Minibinder variants against a HAD-IA family hydrolase

The target is a HAD-IA family hydrolase from Actinomycetes.

Target sequence: MEPAPPDCDDLAITAVVIDFFGTLTVSAPDHVWMDAAAASAAPLGLAAGQWRAALDASFVERATGAIGDLTQSFRELARRCGVSPSDDALAAACQARIQAQHTLFQFRPDVPAALAVLRERGFRLGLLSDCTAELPAAWSALAVAEFFDTAVFSCAEGIKKPDPAFFQVVCDRLGVEPGQCLYVGDGGSRELSGAAGVGMTAMMLRADDWHSNSAHDREDDWSGPEIGSFAELTTLIGTPGLSARSLLAHNQDRH

Starting minibinder, the first reference: GEEEKFREEAKEKFLEVFREYMAEGGEDFEKAMAKIVELYYEFEEEFGESIELMQQFQFYASVFLIKLRKGEDEDAIKEIFE

All structures and binding outcomes described here come from computation, not from measurement.

Variant 1. I66->K is predicted to destabilize the complex greatly. In the reference, I66 on binder helix 3 rests against target E146 and F147. Lysine could in principle pair with the glutamate, but this variant cannot be placed reliably on the target. The likely cost is the loss of a branched, nonpolar partner for the F147 ring. I66 stays.

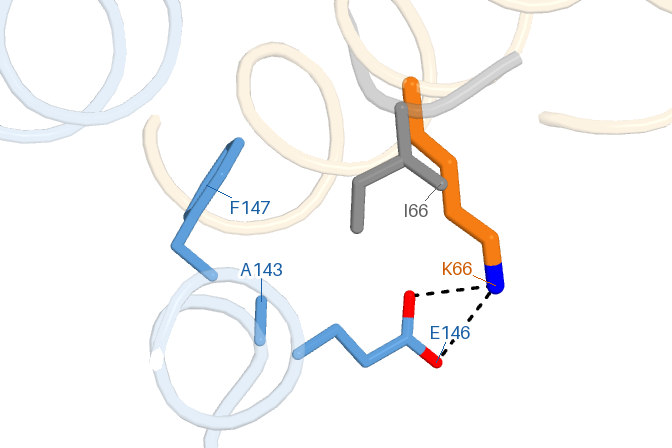
Binder edit I66->K near target A143, E146 and F147, with the old side chain in gray, the new one in orange and target residues in blue. Dashes in these pictures mark polar contacts in a single prediction; the text follows the consensus of the predictions, so the two can differ.

Variant 2. With I66->Y, the prediction is again a much less stable complex. No dependable binding mode emerges, so the new contacts are unknown. Tyrosine offers ample nonpolar surface, which suggests that shape also matters beside target E146 and F147: a long, rigid ring with a hydroxyl may not fit where isoleucine does. The edit is dropped.

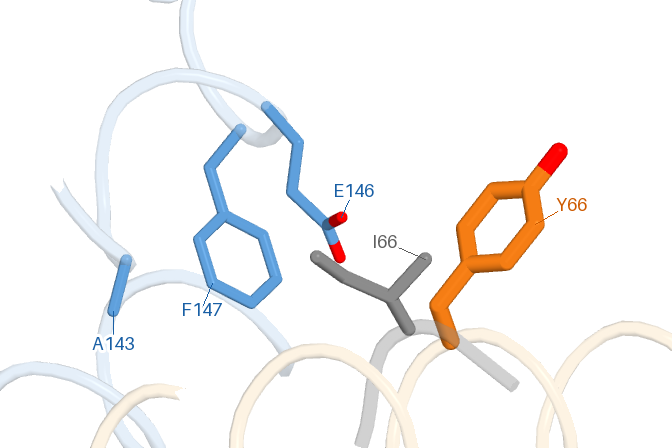
Binder edit I66->Y, shown with target A143, E146 and F147.

Variant 3. I66->R is also predicted to destabilize the complex severely. Arginine can form salt bridges and stack on aromatic rings, yet having target E146 and F147 nearby does not yield a well-defined complex. All three replacements are longer and more polar than isoleucine, so this site appears to prefer a compact hydrophobic side chain. The starting design remains the reference.

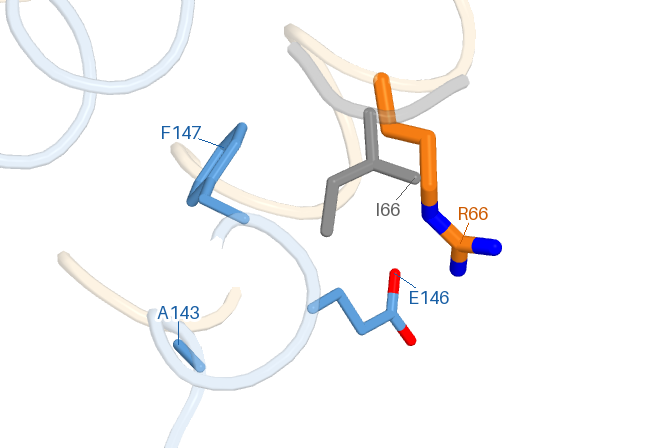
Target A143, E146 and F147 around binder edit I66->R.

Variant 4. V37->I is predicted to stabilize the complex. V37, on binder helix 2, only grazes target P109, D110 and A113, whereas I37 settles against D110 and A113. The added methylene probably closes a small gap while preserving the branched, nonpolar character of the position. This variant becomes the reference.

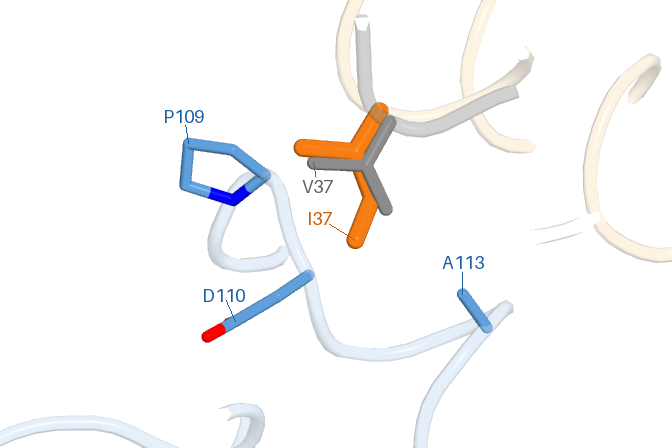
Binder edit V37->I beside target P109, D110 and A113.

Variant 5. A large destabilization is predicted for Q58->R. Q58, on binder helix 3, hydrogen-bonds to the backbone of target loop residues F107 and R108 and lies against P112. With arginine, the binder's placement becomes uncertain. A glutamine amide both donates and accepts hydrogen bonds, while the longer arginine side chain only donates and probably cannot reproduce the fit to the loop. Q58 is retained.

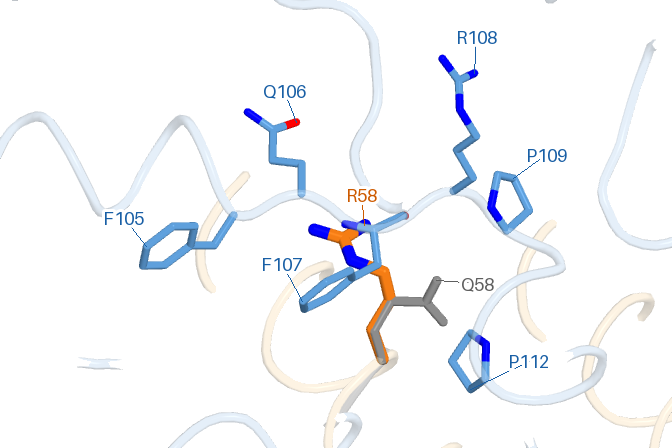
Binder edit Q58->R, laid onto the reference pose, with target F107, R108, P112 and neighboring residues.

Variant 6. S62->Y is predicted to make the complex far less stable. The small S62 on binder helix 3 sits directly against target A143, and the tyrosine variant has no trustworthy bound arrangement. The two proteins presumably approach too closely here to admit an aromatic ring. The reference keeps S62.

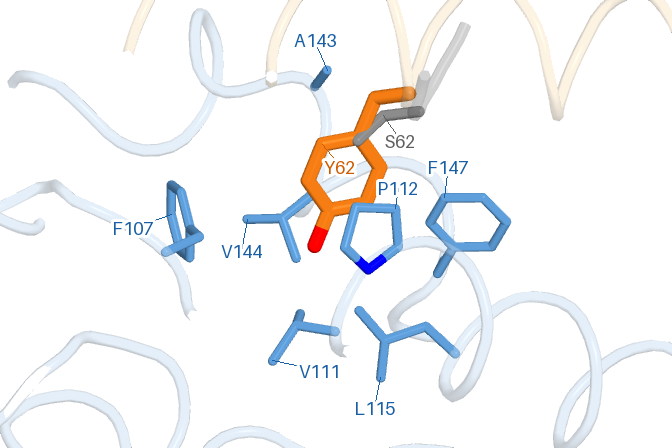
Binder edit S62->Y among target residues including F107, P112, A143, V144 and F147.

Variant 7. E27->K leaves the predicted stability of the complex essentially unchanged. Position 27 lies in a binder loop, and neither glutamate nor lysine makes lasting contact with the target. That separation likely explains why even a charge reversal matters so little. The edit is not carried forward.

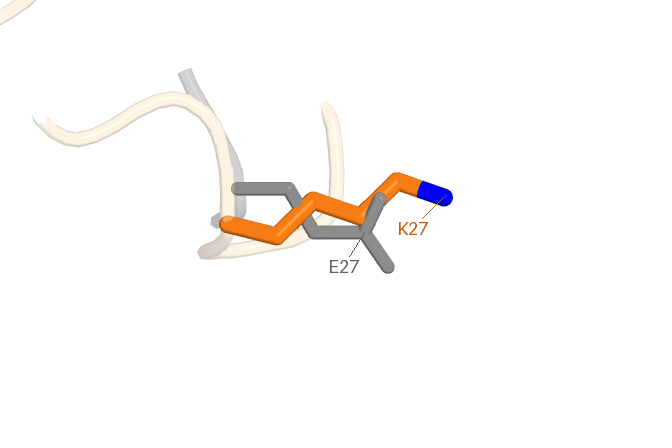
Binder edit E27->K, with no target residue near enough to be drawn.

Variant 8. F59->Y is predicted neither to stabilize nor to destabilize the complex appreciably. From binder helix 3, both aromatic side chains lean on target A143. The added hydroxyl gains no hydrogen bond to the target, consistent with the neutral outcome. The reference is unchanged.

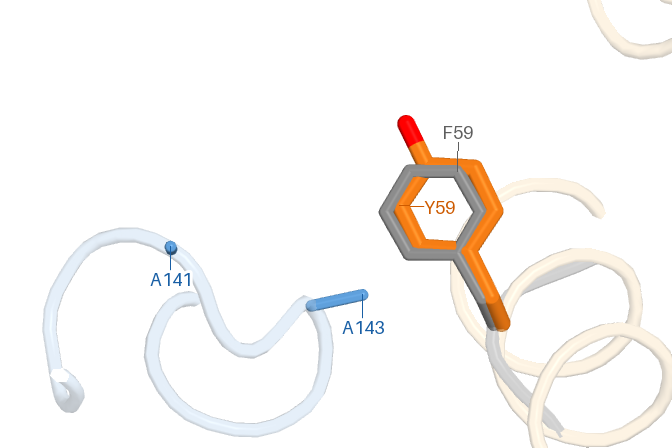
Binder edit F59->Y next to target A141 and A143.

Variant 9. L65->H is predicted to destabilize the complex. L65, on binder helix 3, covers target P112, A113 and A116. Histidine keeps these contacts and also reaches F147, but all of these side chains are nonpolar. Burying a polar imidazole there without a hydrogen-bond partner plausibly costs more than the extra contact returns. L65 stays.

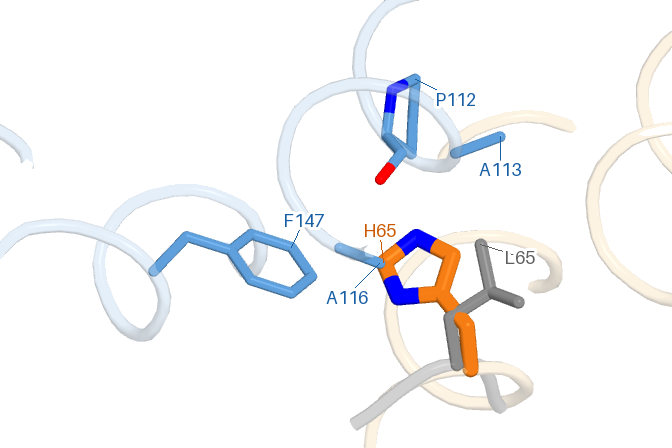
Target P112, A113, A116 and F147 around binder edit L65->H.

Variant 10. For Q55->L, the predicted destabilization is large. In the reference, Q55 on binder helix 3 hydrogen-bonds to the backbone of target H102 and F105 and touches Q106. The leucine variant has no clearly defined position on the target. Leucine is similar in size but has no side-chain amide, so the lost hydrogen bonds are the likely cause. The edit is set aside.

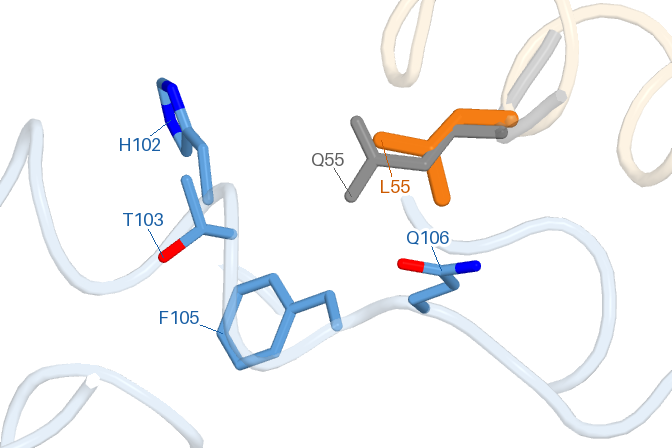
Binder edit Q55->L with target H102, T103, F105 and Q106.

Variant 11. E52->V lowers the predicted stability of the complex. Neither residue at this position on binder helix 3 contacts the target consistently, so the contacts do not explain the result. Valine's weaker tendency to form helices, or the loss of a negative charge, might contribute. E52 is kept.

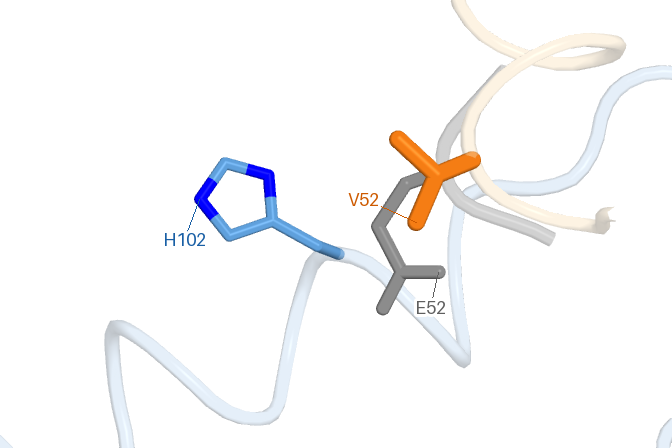
Binder edit E52->V, shown with target H102.

Variant 12. E30->Q is predicted to destabilize the complex sharply. E30, on binder helix 2, lies against target V117 and forms a salt bridge with R121. Glutamine has nearly the same shape but no charge, and with it the bound arrangement becomes unreliable. This points to the charge pairing with R121 as the main contribution of E30, which stays in the reference.

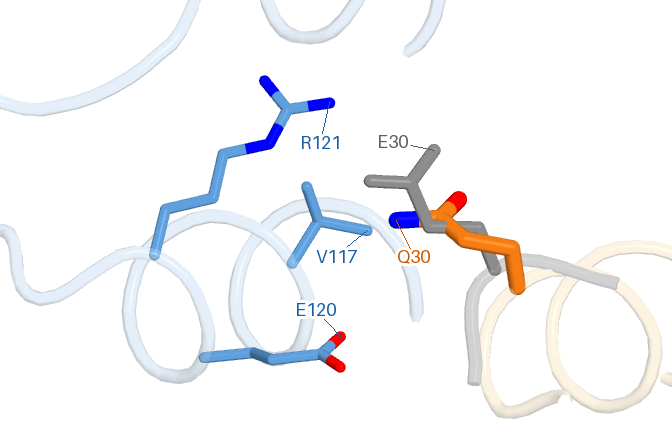
Binder edit E30->Q near target V117, E120 and R121.

Variant 13. Q58->E gives a complex predicted to be much less stable. Binder Q58 bonds to the backbone of target F107 and R108, while the glutamate variant cannot be positioned with confidence. Glutamate matches glutamine in length, but it is charged and its side chain cannot donate a hydrogen bond. Taken with the arginine result, this suggests that the target loop needs a neutral amide at this position. Q58 remains.

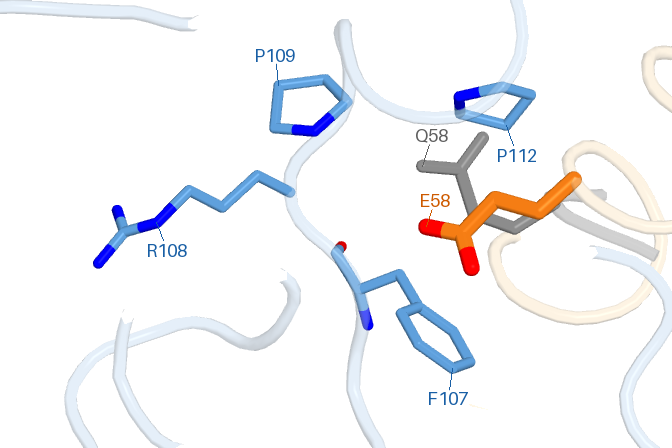
Binder edit Q58->E beside target F107, R108, P109 and P112.

Variant 14. A more stable complex is predicted for R69->L. R69, on binder helix 3, has a salt bridge with target E120 and a hydrogen bond to the backbone of R119, but it also sits close to the positive charge of R119. Leucine gives up the polar bonds and fits against target A116, R119, E120 and F147. Relief of the repulsion, together with new nonpolar contact, seems to outweigh that loss. The reference now carries I37 and L69.

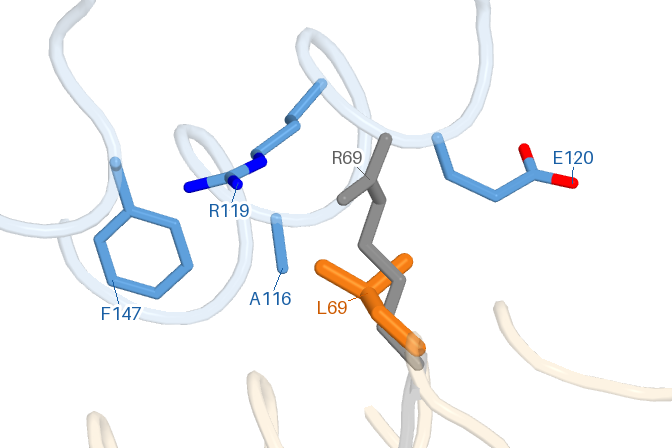
Target A116, R119, E120 and F147 around binder edit R69->L.

Variant 15. F59->D is predicted to stabilize the complex greatly. Aspartate touches target A143 just as phenylalanine does, and nearby binder S62 gains contact with target V144. Since phenylalanine and tyrosine fare alike, removing the bulky ring may let helix 3 seat more closely. D59 forms no salt bridge or hydrogen bond with the target, so the contacts only partly explain the size of the gain. The edit is carried forward.

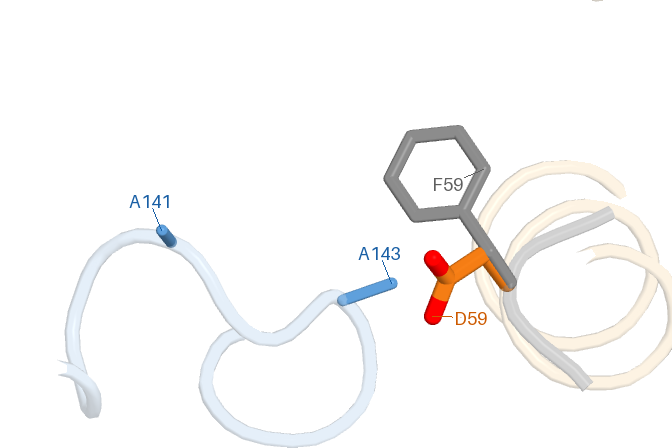
Binder edit F59->D next to target A141 and A143.

The best design overall combines V37->I, R69->L and F59->D, and its complex is predicted to be far more stable than that of the starting design.

Final sequence: GEEEKFREEAKEKFLEVFREYMAEGGEDFEKAMAKIIELYYEFEEEFGESIELMQQFQDYASVFLIKLLKGEDEDAIKEIFE

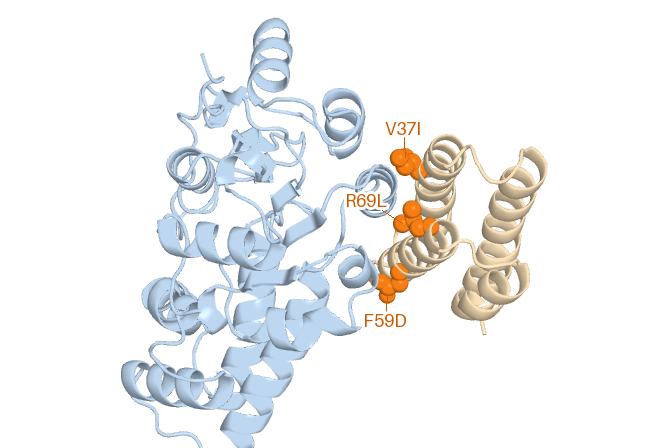
The whole final complex, with the target in pale blue, the binder in pale orange and the edited side chains I37, D59 and L69 as orange spheres.

Against this target, the predictions favor a few precise polar contacts around a closely fitted nonpolar center. Binder positions 55 and 58 favor glutamine, whose amide bonds to the target backbone at H102 and F105, and at F107 and R108, respectively. Binder position 30 favors a negative charge facing target R121. The nonpolar center favors aliphatic side chains on the binder: I37 against target D110 and A113, L65 against P112, A116 and F147, I66 against E146 and F147, and L69 against A116 and E120. Opposite target A143, small residues do best, with aspartate at binder position 59 and serine at 62.

The predictions argue against replacing either glutamine, neutralizing E30, placing a large ring at 62, or putting more polar side chains at 65 and 66, even when a salt bridge or an extra contact looks available. They also favor keeping positive charge away from target R119 and, for less clear reasons, glutamate over valine at binder position 52.